# Side-chain replacements in a minibinder against a STAS domain protein

The target, a STAS domain-containing protein from Methylocystaceae: MDGSNICSGDALVLPEALDLREAAPLAARLLSCRGEQLRIDASNVKKIGVQCIQVIVSAYLTWERDGVTLSLVEPSREFREAFATVGLDISKFTEKEVTK

The starting binder, 93 residues long: DAEEEFERLKEMQLRKFRIMDKKLEKKIKKDDDEDEKEKEILIKLRIALRKFIKIYRKIKEEFKKNPKDPLEYQMKFVKYQKKLRKIIIEILN

Predicted starting complex, target first:
Amino acid sequence: MDGSNICSGDALVLPEALDLREAAPLAARLLSCRGEQLRIDASNVKKIGVQCIQVIVSAYLTWERDGVTLSLVEPSREFREAFATVGLDISKFTEKEVTK
Amino acid sequence: DAEEEFERLKEMQLRKFRIMDKKLEKKIKKDDDEDEKEKEILIKLRIALRKFIKIYRKIKEEFKKNPKDPLEYQMKFVKYQKKLRKIIIEILN
């Protein structure tokens, strides 16, 4: 029962597979962190469906309206490809690096 | 803009549902000599899909008029998508 509500300064790590069954749990986990600055680690993702992509996008918009930062970090190749397939510019959602 | 991307994703998803509706229509019409049970299943699937399209549009319009919490609205879409999946499974069994 515990552990799913951790909204630490550490990144929220996504599981390898994010299909329709995972969309509601993902949305609930994100909602439990609302109001907190949040980094989403997508490095382990091997497969992500459209519903989970939309959950992530809707969360980004919610945090934006709250005035709190939500960003994707370390997106896997499969994650980047899934975003591209639906026509999303993933750079909008990743951490902005200051030009070195 | 993230709101524009969210709206675009919803339009894209709705378009995919409408394409599926057209594919079902063509399959029902073209195979009138084939398995009558298959045709009945396709008709039931199309009815369920068309009801879902109406609900999807309604939620989308509600969000446009009152866009307070995009994540909460996304959970409504997810809930209805899961209901559609359950109905499809029941029809196929």

The site was a mostly helical face of the target. Binder helix 1 lay along target Q54, V57, L61, V86 and L88, while helix 3 ran from target R65 past L31 and A27 to L20. All structures and effects of sequence changes here were inferred from computer predictions, not measured.

Each step was compared with the working design, the best so far. Replaced residues belong to the binder, and the partners they touch belong to the target.

## Step 1: Q74L, M75I, Q81Y, R85W

In helix 3, Q74 lay against target Q54, V55 and S58, M75 against A27 and L31, and Q81 against L20 and Q51. R85 grazed L20 and R21. Applied together, these replacements were predicted to be highly detrimental to binding. No reliable pose emerged, so the cause could not be located.

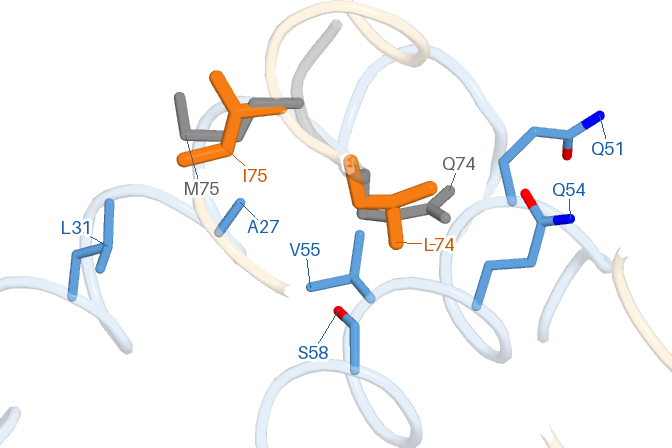
Q74L and M75I near target A27, L31, Q54 and S58, with old side chains gray, new ones orange and target residues blue. The close-ups each come from a single predicted structure, whose polar contacts are dashed; the discussion ignores those that don't recur across predictions.

## Step 2: Q13S, L71M, R85F, I89D

Q13 hydrogen-bonded to target Q54, and L71 sat among A27, L30, L31 and A59. R85 skimmed L20 and R21, while I89 had no steady partner. The computed call was favorable, and this became the working design.

S13 kept the hydrogen bond, M71 added packing on target T62, F85 settled on L20 and R21, and binder D89 formed a salt bridge with R21. Swapping a positive charge near that arginine for a ring, with an acid nearby, plausibly helped, though no replacement was isolated.

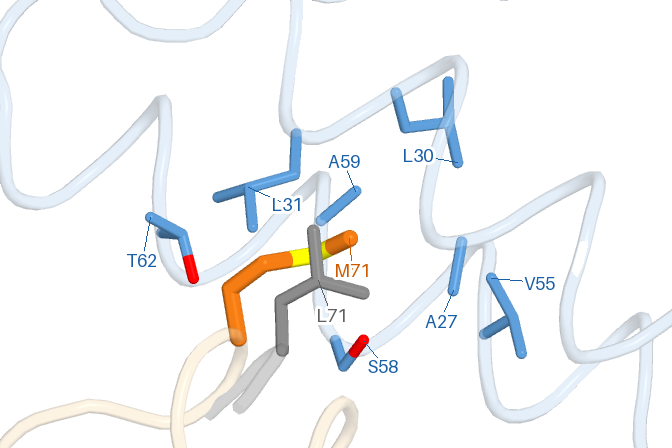
L71M among target A27, L30, L31, A59 and T62.

## Step 3: D1R, S13N, K16L, Q74N

D1 brushed target K92 and K16 rested on V50. S13 and Q74 both hydrogen-bonded to Q54. Predicted engagement of the target waned sharply, leaving no dependable pose. Altering both of these Q54 partners at once may have disturbed the polar center of the site.

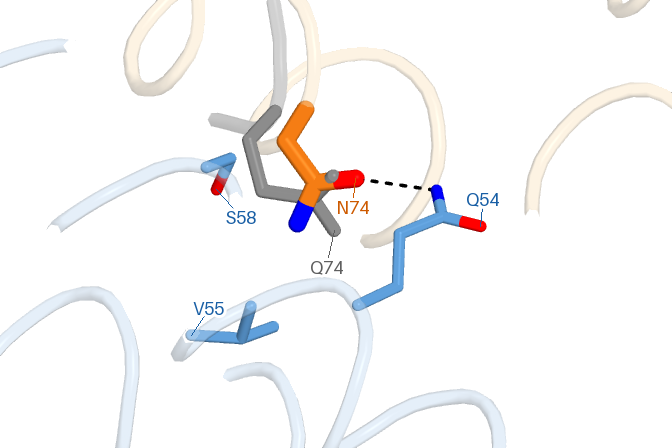
Q74N beside target Q54, V55 and S58.

## Step 4: D1S, A2H, K68P, V78A

D1 was marginally near target K92, A2 touched Y60 and L61, K68 made a backbone hydrogen bond to R65, and V78 covered A23, A24 and A27. The set seemed to diminish predicted affinity greatly.

H2 reached target K92 and F93 too, but P68 lost the hydrogen bond and A78 kept only A24. Alanine was probably too small to cover a patch itself made of alanines.

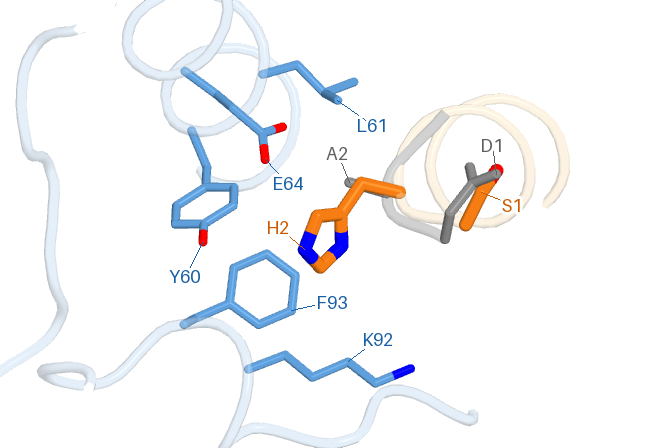
A2H and D1S near target Y60, L61, K92 and F93.

## Step 5: K10F, M12L, Y56K

K10 grazed target Q54, M12 leaned on V86, and Y56, in helix 2, hydrogen-bonded to Q54. Against the target, the variant showed a large loss in computed affinity.

F10 packed on Q54 and L12 kept V86, but K56 hardly reached the target, and binder S13 also lost its bond to Q54. Stripping that glutamine of polar partners was a likely cost.

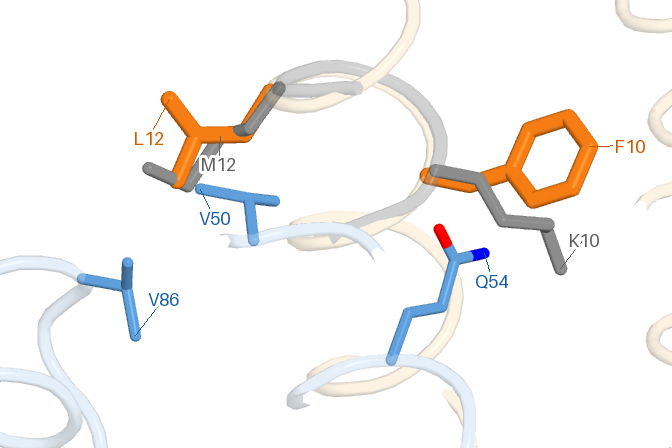
M12L and K10F with target V50, Q54 and V86.

## Step 6: E5L, F6N, L9K, Q74M

E5 touched target L88 and paired with K92. F6 covered Q54, S58 and L61, L9 nestled among I53, Q54, V57, V86 and L88, and Q74 bonded to Q54. The result was predicted to be a far looser binder than the working design, with no credible pose. A charged lysine in the greasy pocket around position 9 was one obvious suspect.

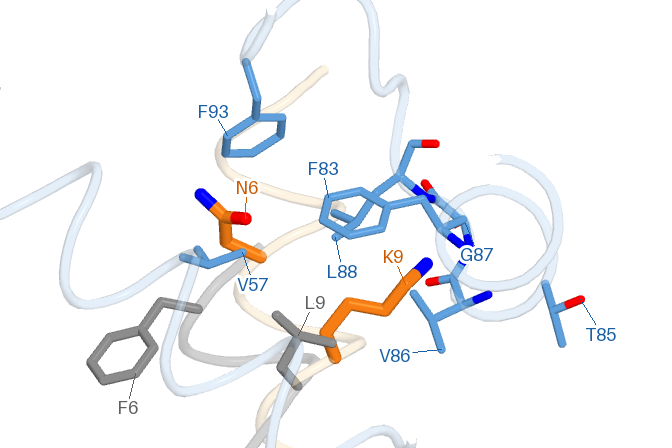
L9K and F6N overlaid on the earlier design's pose, near target V57, V86 and L88.

## Step 7: A2I, F6L, L9I, R46I

A2 met target Y60 and L61, F6 met Q54, S58 and L61, and L9 filled its pocket. R46 had no steady contact. These replacements were predicted to be roughly neutral for binding and were not kept.

I2 added target K92 and F93, and L6 added V57, while I9 gave up I53 and V57. The side chains stayed hydrophobic, and gains may have offset losses.

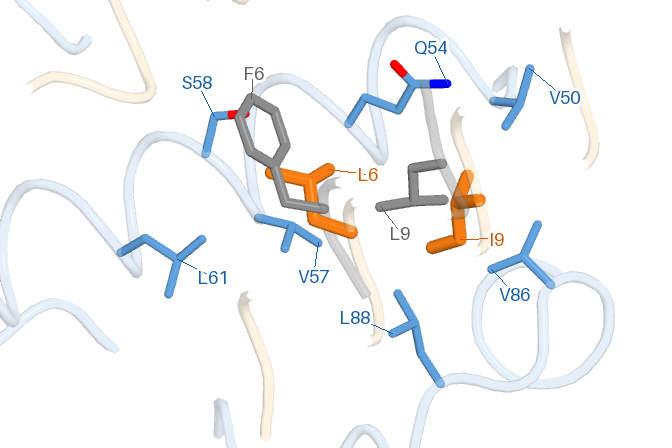
L9I and F6L against target Q54, V57, L61, V86 and L88.

## Step 8: E5V, F6M, V78N

E5 contacted target L88 and K92, F6 reached L61, and V78 spanned A23, A24 and A27. The modelled verdict was strongly unfavorable.

V5 lost the salt bridge, M6 traded L61 for V57, and N78 held only A23. A polar amide likely suited the alanine patch poorly, although all three replacements gave something up.

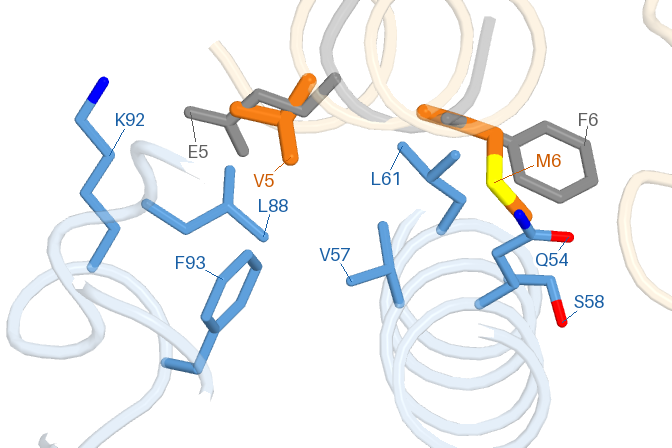
F6M and E5V near target V57, L61, L88 and K92.

## Step 9: K10M

K10 made only glancing contact with target Q54. With this single replacement, predicted engagement intensified, and M10 was carried forward.

Methionine touched Q54 just as lightly, so the contacts did not explain the gain. It may have favored the helix or removed an unhelpful charge.

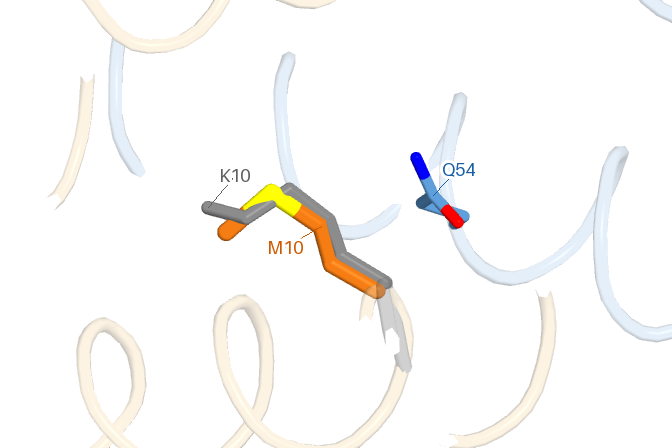
K10M next to target Q54.

## Step 10: E3R, R8D, D69E, Q74N

E3 touched target L61 and paired with R65, R8 skimmed V86, and D69 paired with R34. Q74 bonded to Q54 and packed on Q54, V55 and S58. The combination appeared to lower predicted affinity.

Both salt bridges disappeared and D8 had no steady partner. N74 kept the hydrogen bond but no longer packed on Q54. Placing R3 near target R65 may also have introduced repulsion.

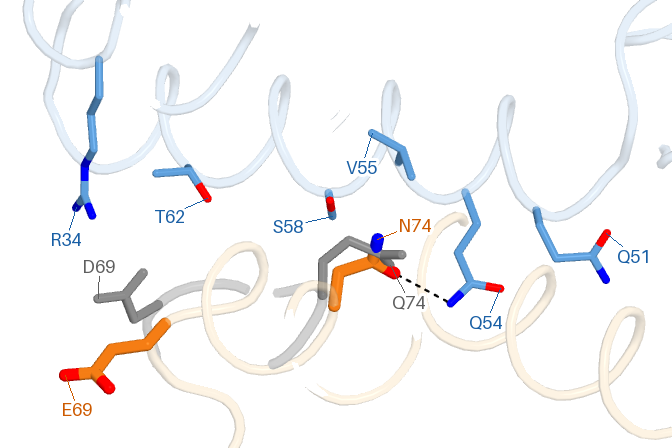
Q74N and D69E with target R34, Q54, V55 and S58.

## Step 11: E3D, L9M, P67E

E3 contacted target L61 and R65, L9 occupied its pocket, and the backbone of P67 bonded to R65. The calculation gave this variant a steep loss in affinity.

Both links to R65 survived, but D3 left L61 and M9 lost V57 and V86. Unbranched methionine may have fitted the pocket less well than leucine.

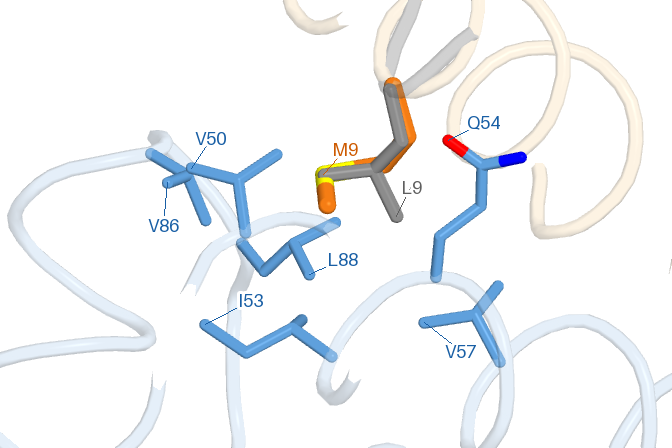
L9M among target I53, Q54, V57, V86 and L88.

## Step 12: L9S, P67W, V78A, F85M

L9 sat in its pocket, P67 by target R65, V78 on the alanine patch, and F85 on L20 and R21. The resulting binder was expected to be much looser than the working design, and no pose could be trusted. Shrinking hydrophobic side chains on helices 1 and 3 together probably removed too much packing.

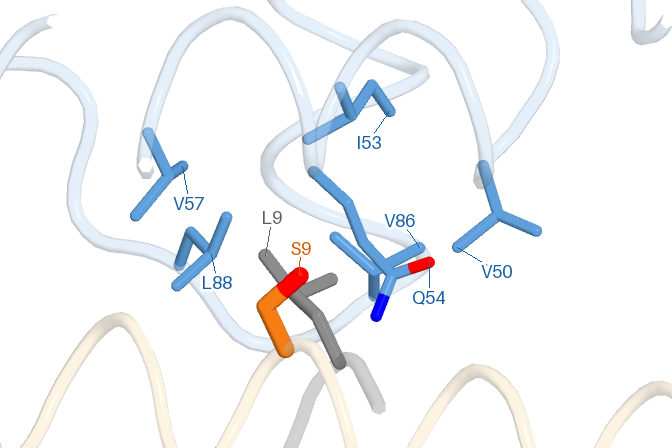
L9S facing target I53, V57, V86 and L88.

## Step 13: L9P, K68R, Q81M, K82F

L9 filled its pocket, K68 brushed target R65, Q81 bonded to the backbone of L20, and K82 touched A24. These changes were predicted to be severely detrimental to binding, and the model found no convincing arrangement. Proline lacks a backbone NH and could have distorted helix 1 as well as vacating the pocket.

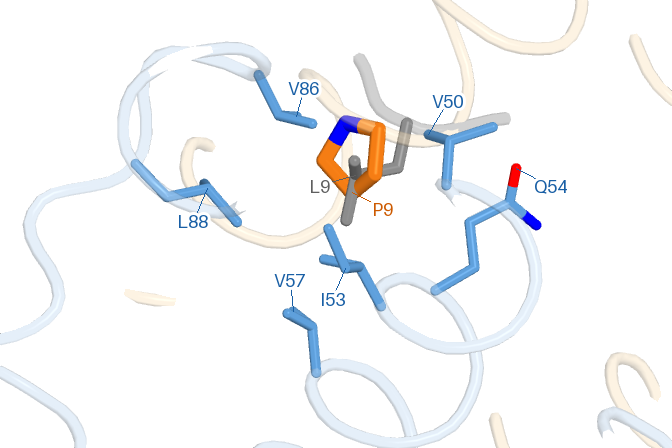
L9P by target I53, Q54, V57 and L88.

## Step 14: A2S, M10L, M12V

A2 rested on target Y60 and L61, M10 grazed Q54, and M12 lay on V86. The predicted effect on binding was judged unfavorable.

S2 barely reached its neighbors, L10 packed on Q54, and V12 shifted from V86 to V50. Weaker coverage of the hydrophobic rim may have been responsible, along with valine's lower preference for helices.

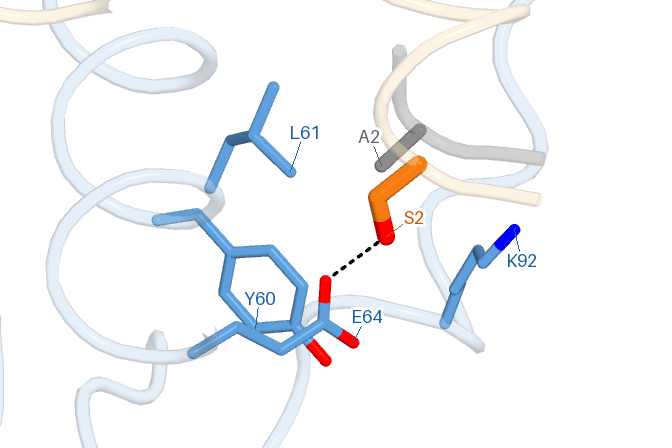
A2S near target Y60, L61, E64 and K92.

## Step 15: F6I, K68E, P70R, V78I

F6 covered target Q54, S58 and L61, and K68 skimmed R65. P70 fitted against S58, L61 and R65, and V78 against A23, A24 and A27. Modelled engagement of the target weakened.

I6 traded S58 for V57, E68 stayed marginal, R70 kept only L61, and I78 lost A27. Binder E3 also lost its salt bridge to R65, perhaps because R70 brought bulk and positive charge into that corner.

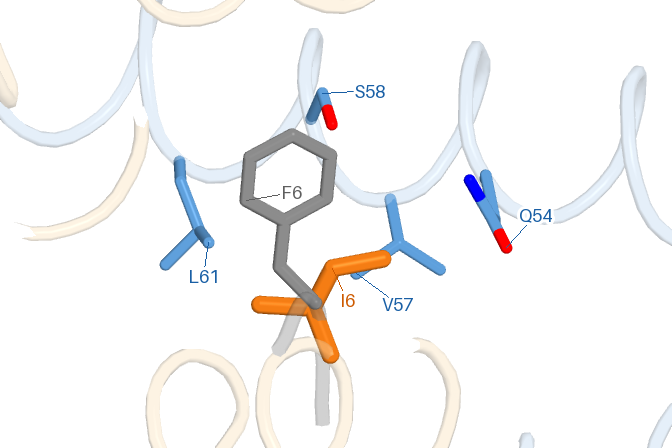
F6I against target Q54, V57, S58 and L61.

## Step 16: A2R, F17M, K82A, F85H

A2 touched target Y60 and L61, F17 touched L20 and Q51, K82 touched A24, and F85 lay over L20 and R21. The set seemed to cut predicted affinity heavily.

R2 gained a salt bridge to target E64 but left L61. M17 and A82 had no steady contacts, and H85 kept only L20. The new charge pair apparently could not repay the packing lost around L20.

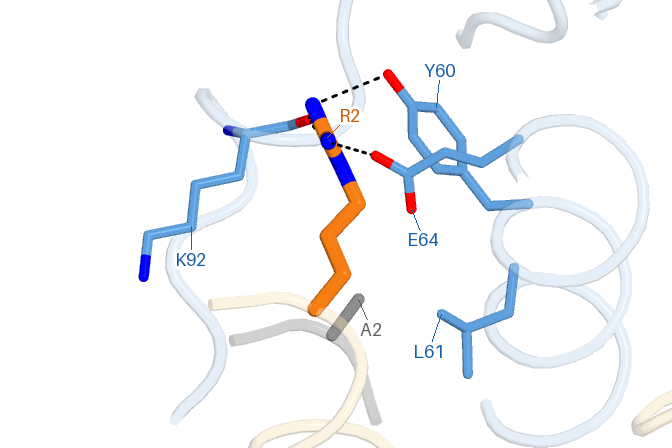
A2R with target Y60, L61 and E64.

## Step 17: E3I, E5Y, Q81I

E3 touched target L61 and paired with R65, E5 rested on L88, and Q81 packed on L20 and bonded to its backbone. This variant registered a gain in computed affinity and became the working design.

I3 kept L61 without the salt bridge. Y5 packed on L88 and F93 and hydrogen-bonded to the backbone of target D89, while I81 packed on L20 and Q51. Added hydrophobic coverage probably outweighed the lost polar links, though the credit could not be divided.

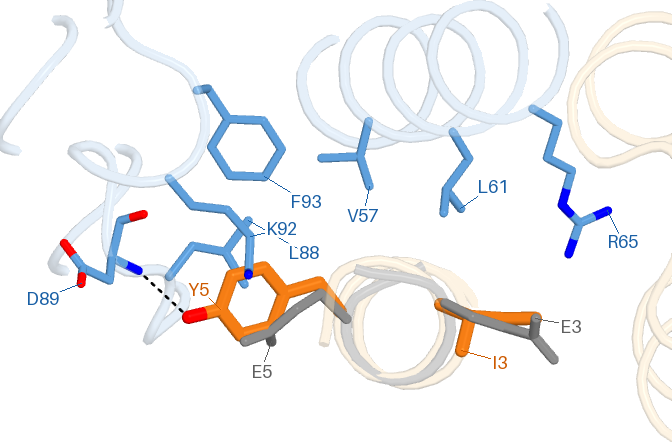
E5Y and E3I near target L61, R65, L88, D89 and F93.

## Step 18: L9S, F77L, F85E

L9 filled its pocket, F77 grazed target Q51 and Q54, and F85 covered L20 and R21. The result was predicted to bind far more loosely than the working design.

S9 retained only Q54, and L77 stayed peripheral. E85 formed a salt bridge with R21 but abandoned L20. Uncovering two hydrophobic patches likely cost more than the ion pair returned.

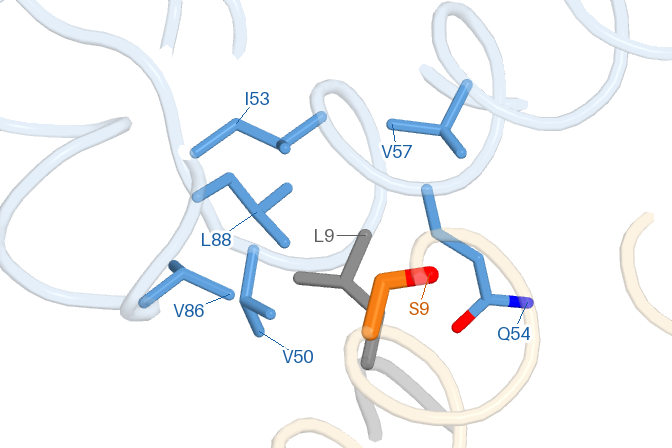
L9S amid target I53, Q54, V57, V86 and L88.

## The final design

The best design came from step 17 and carried E3I, E5Y, K10M, Q13S, L71M, Q81I, R85F and I89D. It was predicted to bind far better than the start, with a confidently modelled interface.

Its sequence: DAIEYFERLMEMSLRKFRIMDKKLEKKIKKDDDEDEKEKEILIKLRIALRKFIKIYRKIKEEFKKNPKDPMEYQMKFVKYIKKLFKIIDEILN

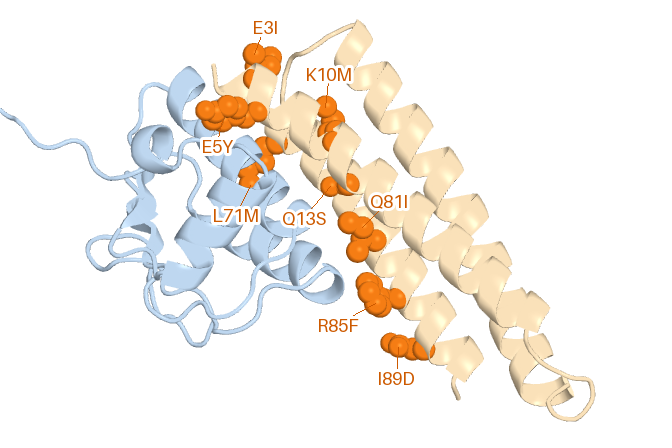
The final complex, with the target pale blue, the binder pale orange and side chains that differ from the start as orange spheres.

## What this target wants from a binder

Most replacements came in groups, so these preferences are inferences. On helix 1, the predictions favored leucine at binder position 9, in the pocket of target I53, V57, V86 and L88. They also favored phenylalanine at 6 against L61, with I3, Y5 and M12 covering the rim. The pair L6 and I9 was tolerated in one combination. Methionine at 10 was the only isolated gain.

At the center, the predictions favored hydrogen-bonding side chains, with binder S13, Y56 and Q74 surrounding target Q54. Every variant that replaced Q74 fared worse.

Along helix 3, they favored compact P70, methionines at 71 and 75 against target L31, and valine at 78 on the alanine patch. Binder F17, I81 and F85 covered target L20, and an aspartate at binder position 89 paired with R21.

The predictions argued against polar residues or proline at position 9, shrinking V78 or making it polar, and giving up the packing on target L20 or the hydrogen bonds to Q54. New salt bridges did not rescue variants that had surrendered hydrophobic packing.